# Shaping a minibinder against a staphylococcal general stress protein

The target was a Staphylococcus protein containing a general stress protein 17M-like domain, and the sequence used may represent only one domain of it. The binder was a helical miniprotein of 67 residues.

Target sequence: MKPVVKAYKNDSELEVNVAALQDKGIGNQDIYVLSLDKSRTDKIVEDTSILGIDIKKENDSERDALKRKLIGLGVDEGEIASFKSDMDDGKVYLIVTDSRVRGLL

Starting binder: SSSSSSRRRRLRREYAERAAEIISALARHLRERGELSAAERNRLINDAFDAALEEMERRIEEELASD

A model of the two together, with the target as the first chain:
Amino acid sequence: MKPVVKAYKNDSELEVNVAALQDKGIGNQDIYVLSLDKSRTDKIVEDTSILGIDIKKENDSERDALKRKLIGLGVDEGEIASFKSDMDDGKVYLIVTDSRVRGLL
Amino acid sequence: SSSSSSRRRRLRREYAERAAEIISALARHLRERGELSAAERNRLINDAFDAALEEMERRIEEELASD
């Protein structure tokens, strides 16, 4: 089962899409949010009850740490080719590990 | 035909899928207990995810080395 990944600049839009996924039966335990800003991630987790991934930086840059987490979730490196520009634009990543959402995002 | 880069990518996907299933089950369990805050649950999930990541990389290297 291959995860689906999407980047959002607007956090409210991300939360609307999470609610739509939840309404369609996608479990909170299968939805992840990641950003370079822990407070931003934590707020989304509080608002939506989905899983927030922390990017602990041990001798790595924050961007390298976040990229490693995405790969660890099973995101293909080709799917994050725009990673640098996404981070420059201040985007947050939503990852869904339930394949039923591929047509919903 | 053999390609270690292709095998590594397939193994990574397989282990990531298994890890995702384990994390999903843990997250459901922690929510059902009902005694933890969202922050406390998320902390435990992150600890488990970090451990799963380390295990995945170790297992992949072992499988590629054993050929």
């Amino acid at each position: 089962m291959k995860p689906v990944v999407k980047a959002y600049k607007n956090d409210s839009e991300l939360e609307v899409n999470v609610a739509a996924l939840q309404d369609k039966g996608i479990g909170n335990q299968d939805i992840y949010v990641l950003s370079l800003d822990k407070s931003r991630t934590d707020k989304i987790v509080e608002d939506t009850s989905i899983l927030g991934i922390d990017i602990k930086k041990e001798n790595d840059s924050e961007r390298d740490a976040l990229k490693r987490k995405l790969i660890g979730l099973g995101v293909d490196e080709g799917e994050i080719a725009s990673f640098k520009s996404d981070m420059d634009d201040g985007k947050v990543y939503l990852i869904v590990t339930d394949s039923r959402v591929r047509g919903l995002l | 035909s053999s390609s270690s880069s292709s095998r590594r990518r397939r193994l990574r996907r397989e282990y990531a899928e298994r890890a995702a299933e384990i994390i999903s089950a843990l997250a459901r369990h922690l929510r059902e207990r009902g005694e933890l805050s969202a922050a406390e649950r998320n902390r435990l999930i992150n600890d488990a995810f970090d451990a799963a990541l380390e295990e995945m990389e170790r297992r992949i290297e072992e499988e590629l080395a054993s050929d």

The site consisted largely of loops, together with the target's strand residue Y32 and a helix carrying K69, G72 and L73. The binder's first helix lay against target M1, T97, Y32 and the loop around Q29. Its second helix crossed the target's L51–D54 loop and reached the helix around G72.

All structures and binding effects here were computed, and none was tested by experiment. Each mutant was made from the running best, initially the starting binder, and compared with it.

## 1. E17S

E17S, in the first helix, was predicted to weaken binding. The glutamate had rested against target M1 and hydrogen-bonded to its backbone, whereas serine found no lasting partner, probably because it was too short. Packing of binder I23 on target Y32 and binder S24 on target Q29 also disappeared, although binder L53 gained contact with target K69.

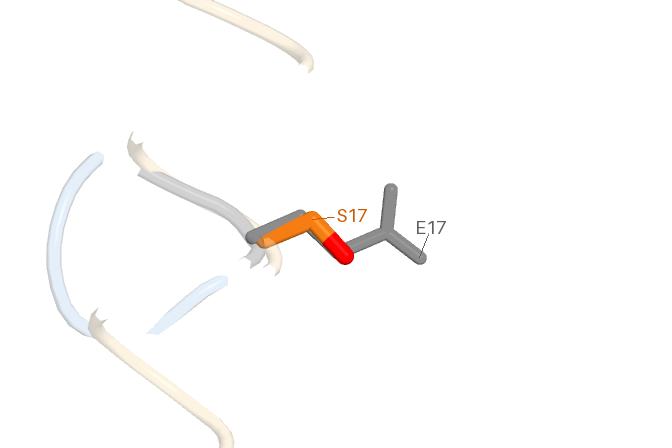
E17S, with the old binder laid onto the new pose, the old side chain gray and the new one orange; target residues, blue in close-ups, are too distant to appear here. The close-ups each come from a single predicted structure, whose polar contacts are dashed; some don't hold up in repeat predictions, and the text doesn't count them.

## 2. I23V

Predicted affinity fell with I23V. The isoleucine had packed against target Y32 from the first helix, but valine only grazed that tyrosine. Both side chains are hydrophobic and beta-branched, so the likely cost was the reach lost with one carbon.

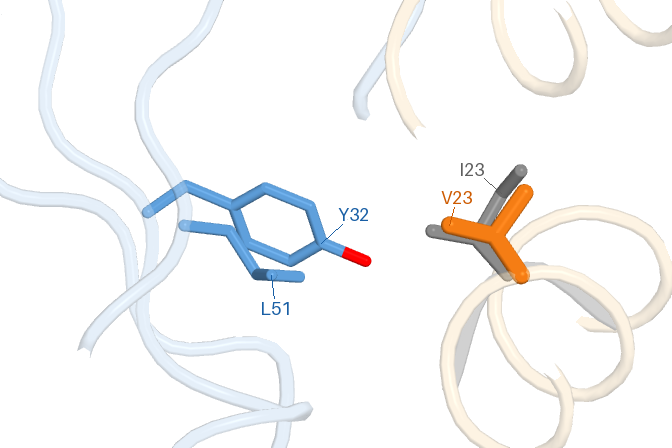
I23V beside target Y32 and L51.

## 3. S24T

S24T made the binder much less likely to bind, by the model. This first-helix serine had lain against target Q29 and hydrogen-bonded to target D30. Threonine keeps the hydroxyl but adds a methyl group, which may have crowded the loop. The mutant could not be placed reliably, so its contacts could not confirm this.

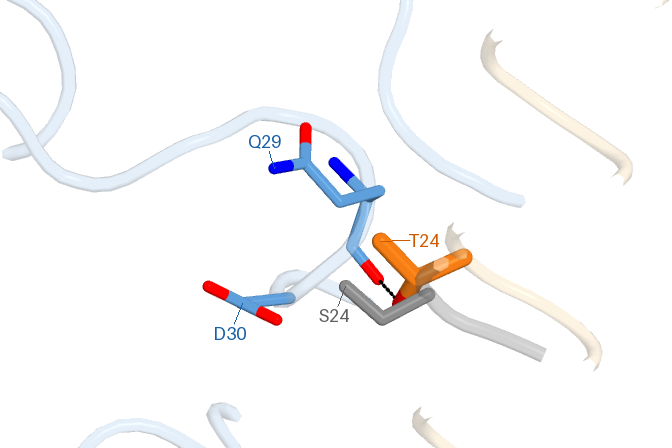
S24T with target Q29 and D30.

## 4. N46G and F49L

Together, N46G and F49L underperformed badly in silico. In the second helix, N46 had hydrogen-bonded to the backbone of target G52 and D54, while F49 had packed against target I53, K69, G72 and L73. No dependable binding arrangement emerged for the mutant. Glycine removes the amide and favors helices poorly, and leucine is smaller than phenylalanine, so either change could have contributed.

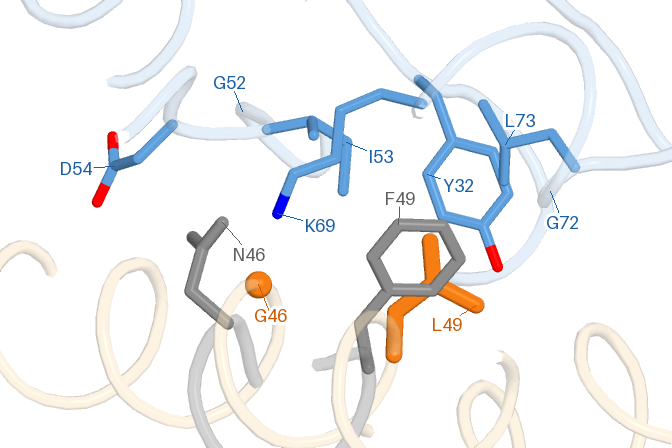
N46G and F49L laid onto the earlier pose, near target G52, I53, D54, K69, G72 and L73.

## 5. N46F

N46F alone was predicted to bind far worse, and the model settled on no convincing complex. A phenylalanine side chain cannot reproduce the asparagine's hydrogen bonds to the backbone of target G52 and D54. Extra hydrophobic surface apparently did not compensate for that polar fit.

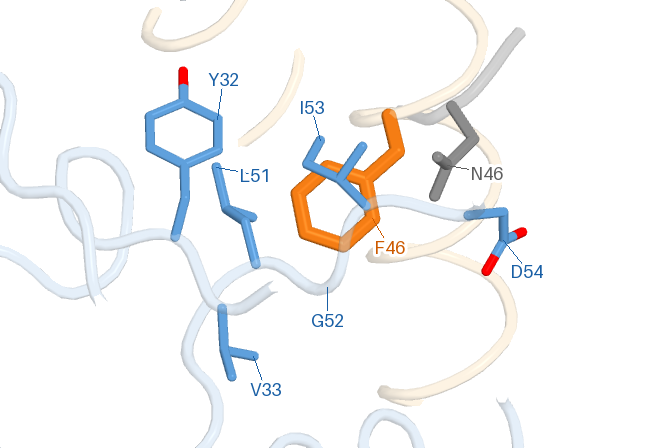
N46F superimposed on the earlier pose, with target Y32, V33 and L51–D54.

## 6. F49I and L53F

Predicted affinity fell sharply when F49I was paired with L53F. Both original residues, a turn apart on the second helix, had touched the target helix at G72, but the mutant's placement was uncertain. Moving the aromatic bulk along by a turn may have spoiled the fit, though neither mutation was tried alone.

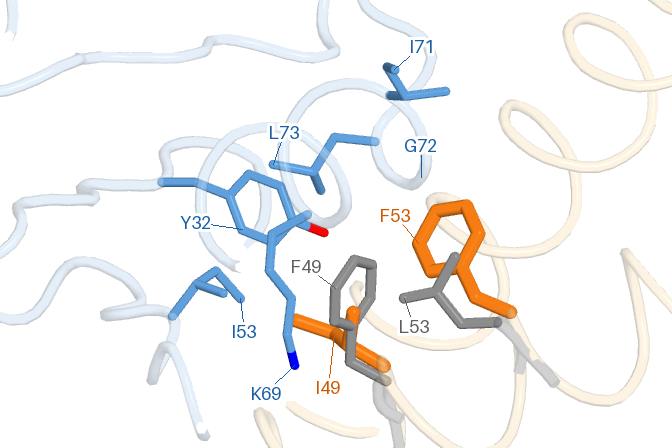
F49I and L53F laid onto the earlier pose, near target I53, K69, G72 and L73.

## 7. A16V

A16V was predicted to weaken binding greatly. The first-helix alanine had only brushed target G72, L73 and G74, yet the valine mutant had no trustworthy pose. A light contact need not mean spare room: the branched side chain may have kept the surfaces apart.

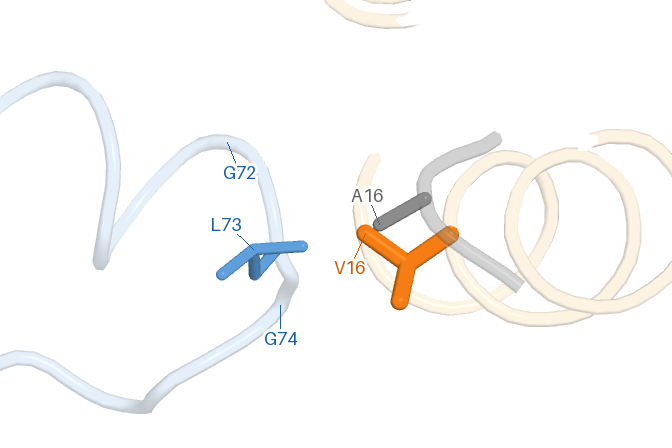
A16V overlaid on the earlier pose beside target G72, L73 and G74.

## 8. E17H and I23W

The mutant carrying E17H and I23W underperformed by a wide margin in silico. Histidine lost the glutamate's hold on target M1 and merely skimmed target G72, while tryptophan packed against target Y32 and L73. The binder shifted, gaining some contacts but losing others, including that of its I45 with target L51. Binder R12 also approached target R68, so repulsion between positive charges may have added to the cost.

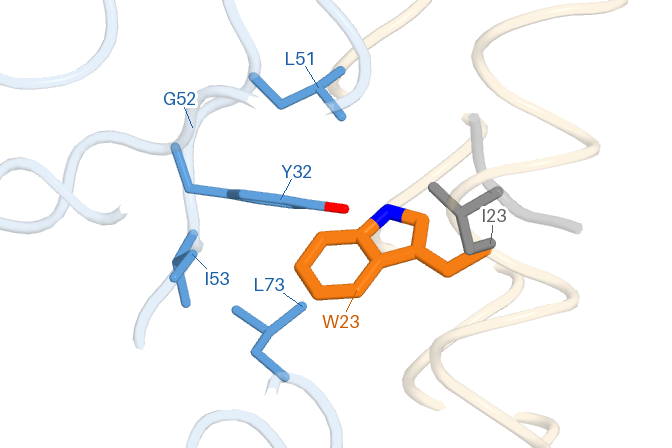
I23W among target Y32, L51, G52, I53 and L73.

## 9. I45M and L53R

With I45M and L53R, binding became far less likely, by the model. These second-helix positions had supplied nonpolar contacts, I45 to target L51 and L53 to target G72. The mutant yielded no reliable complex. Arginine may have been unwelcome near the target's positive R68 and K69, but its effect could not be separated from that of the flexible methionine.

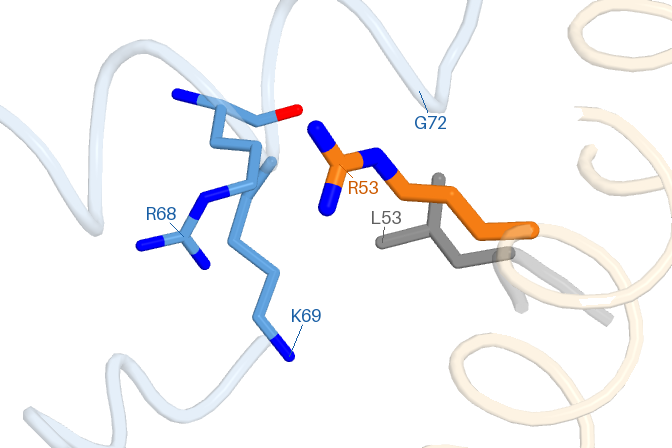
L53R laid onto the earlier pose, with target R68, K69 and G72.

## 10. E17K and A27K

The first-helix pair E17K and A27K was predicted to bind worse. A27 had nestled against target Q29 and L51; its replacement kept the Q29 contact and hydrogen-bonded to that residue's backbone and to target Y32. However, K17 lost target M1, and the binder moved, breaking the bond between its S24 and target D30. The new hydrogen bonds seemingly did not repay the disruption, and the starting binder remained the running best.

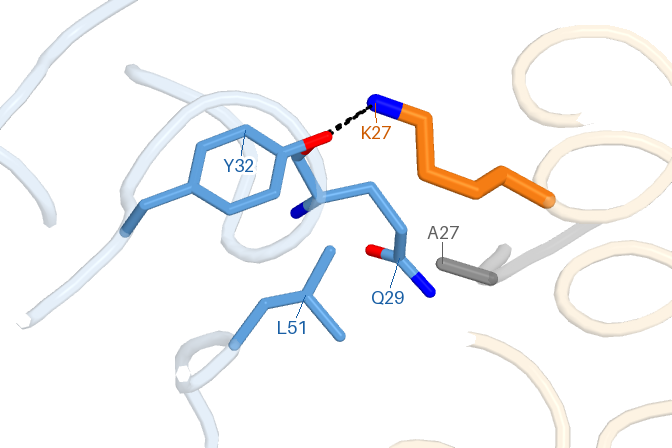
A27K with target Q29, Y32 and L51.

## 11. A39L

A39L was predicted to strengthen binding and became the running best. Alanine at this second-helix position had made no persistent contact, whereas leucine reached D42, V45 and E46 on a target helix. It plausibly buried nonpolar surface against the valine and the carbon portions of the acidic side chains. Binder A38 also gained contact with target V45, and binder A20 with target G72, although E17 let go of target M1 and I23 of target Y32.

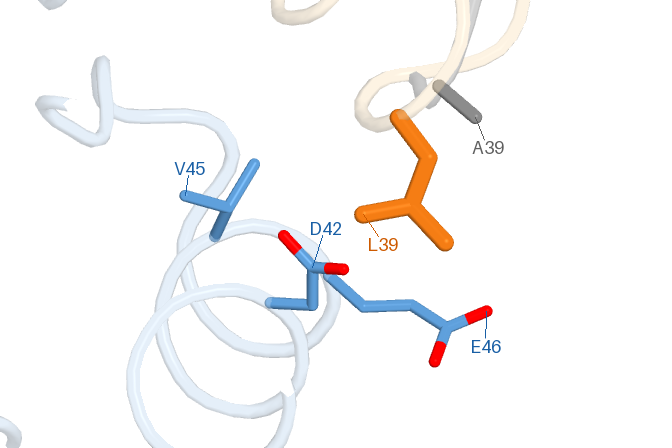
A39L against target D42, V45 and E46.

## 12. N46S

On the A39L background, N46S caused a steep fall in predicted affinity. The asparagine had been hydrogen-bonding to target K69 as well as the backbone of target G52 and D54. With serine, the binder's position was unresolved. Polarity alone appeared insufficient, perhaps because a short hydroxyl side chain lacks the amide's reach and geometry.

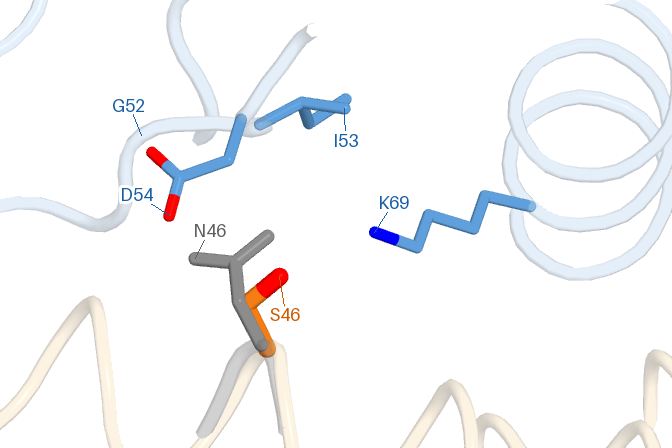
N46S superimposed on the earlier pose, with target G52, I53, D54 and K69.

## 13. A20P

A20P underperformed the running best in silico. Alanine had contacted target G72 and L73; proline kept only L73, while binder A16 picked up target G72. Proline lacks the backbone NH used in helical hydrogen bonding, so strain in the first helix may have mattered more than this small exchange of contacts.

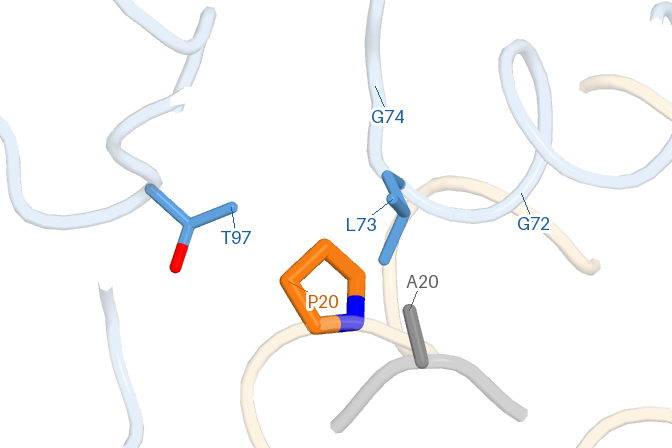
A20P near target G72, L73, G74 and T97.

## 14. N46K

The N46K mutant was much less likely to bind, by the model, and had no well-defined pose. Lysine is long and positively charged. It probably could not replace the compact amide against the backbone of target G52 and D54, and target K56 and K69 may have repelled it.

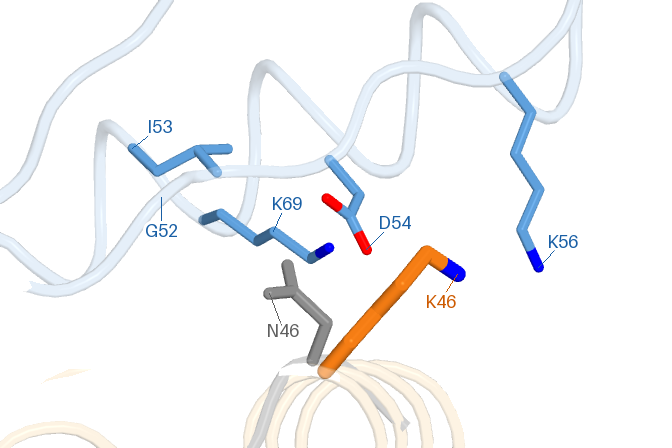
N46K laid onto the earlier pose, with target G52, I53, D54, K56 and K69.

## 15. A19V and F49L

Predicted affinity rose with A19V and F49L, and both joined A39L in the running best. In the first helix, A19 had lacked a regular partner, and valine just grazed target L73. In the second, F49 had been resting on target K69, whereas leucine packed against target L73. The binder shifted, bringing its A16, A20 and I23 against target L73, T97 and Y32, respectively.

Better hydrophobic packing around target L73 was a plausible cause, but neither mutation could take sole credit. F49L had also appeared in mutant 4, suggesting that its effect depended on context or that N46G drove the earlier loss.

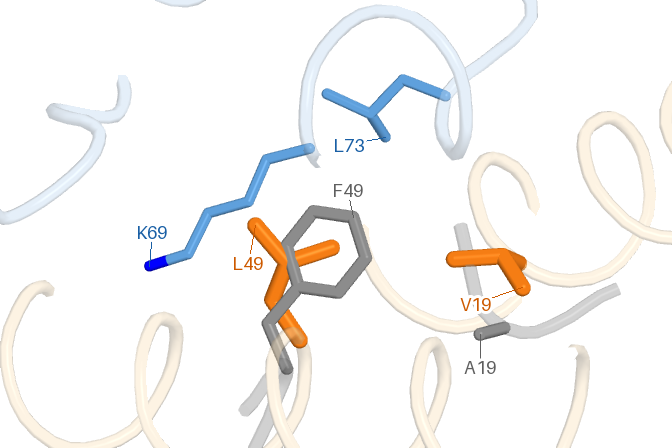
A19V and F49L with target K69 and L73.

## 16. R28K

R28K left predicted binding essentially unchanged and was not carried forward. Arginine and lysine both lay against target Q29 from the first helix, suggesting that either long, positive side chain could serve there.

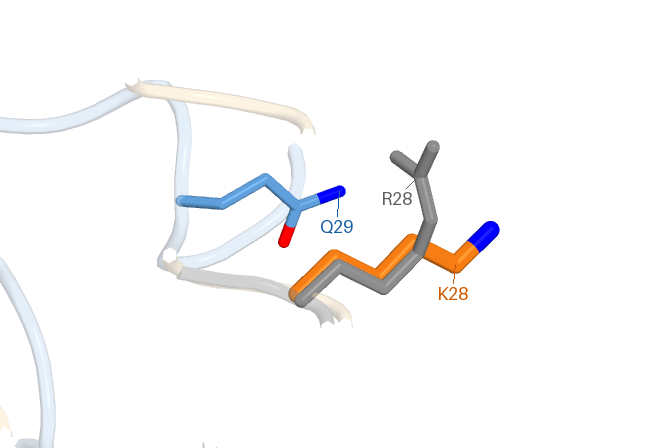
R28K beside target Q29.

## 17. N46R and D50S

Combining N46R with D50S was predicted to weaken binding severely. It removed both the amide that bonded to the backbone of target G52 and D54 and the carboxylate that formed a salt bridge with target K69. No credible pose remained. The result resembled the other N46 replacements, although the share due to D50S was unknown.

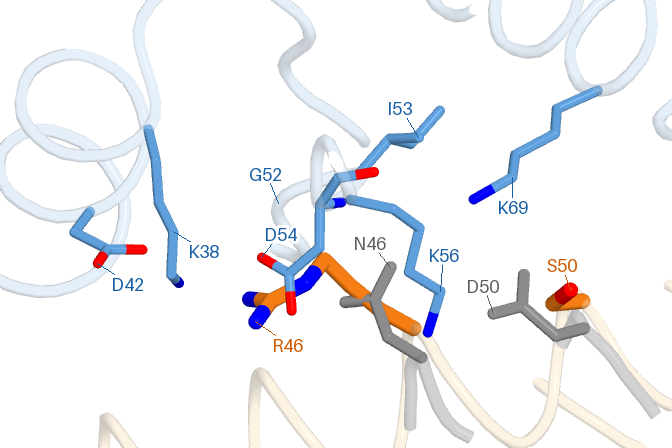
N46R and D50S overlaid on the earlier pose, near target G52, D54, K56 and K69.

## The final design and what the predictions favored

The overall best design carried A19V, A39L and F49L. It was predicted to bind far better than the starting binder, and its interface was modeled with confidence.

Final binder: SSSSSSRRRRLRREYAERVAEIISALARHLRERGELSALERNRLINDALDAALEEMERRIEEELASD

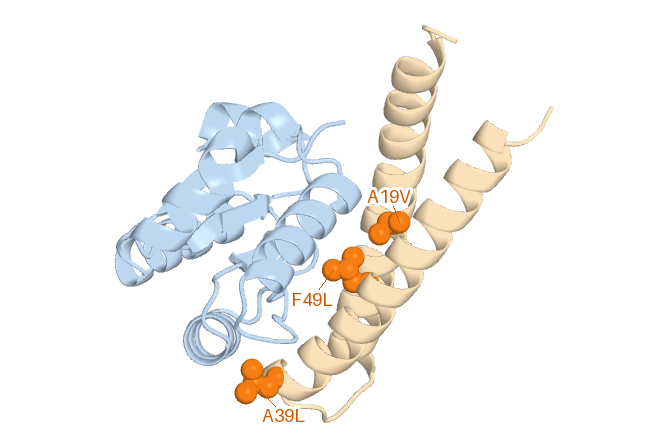
The whole final complex, with the target pale blue, the binder pale orange and the A19V, A39L and F49L side chains as orange spheres.

On the binder's second helix, the predictions favored an asparagine at 46, bonded to the backbone of target G52 and D54 and flanked by hydrophobic contacts. L39 covered the target helix around V45, I45 met target L51, L49 met target L73, and L53 lay on target K69 and G72. Acidic D50 complemented target K69. Leucine at 49 was favored only as tested alongside V19 and L39.

On the first helix, they favored small residues close to the target: A16 by target L73, A20 by target T97, S24 bonding to target D30, and A27 by target Q29 and L51. Longer side chains suited E17, reaching target M1, and I23, reaching target Y32, while position 28 accepted arginine or lysine.

The predictions argued against replacing binder N46, adding a branch at 16 or 24, shortening 17 or 23, or putting proline at 20. Less certainly, because these mutations came in pairs, they also disfavored tryptophan at 23, lysine at 27, and phenylalanine or arginine at 53.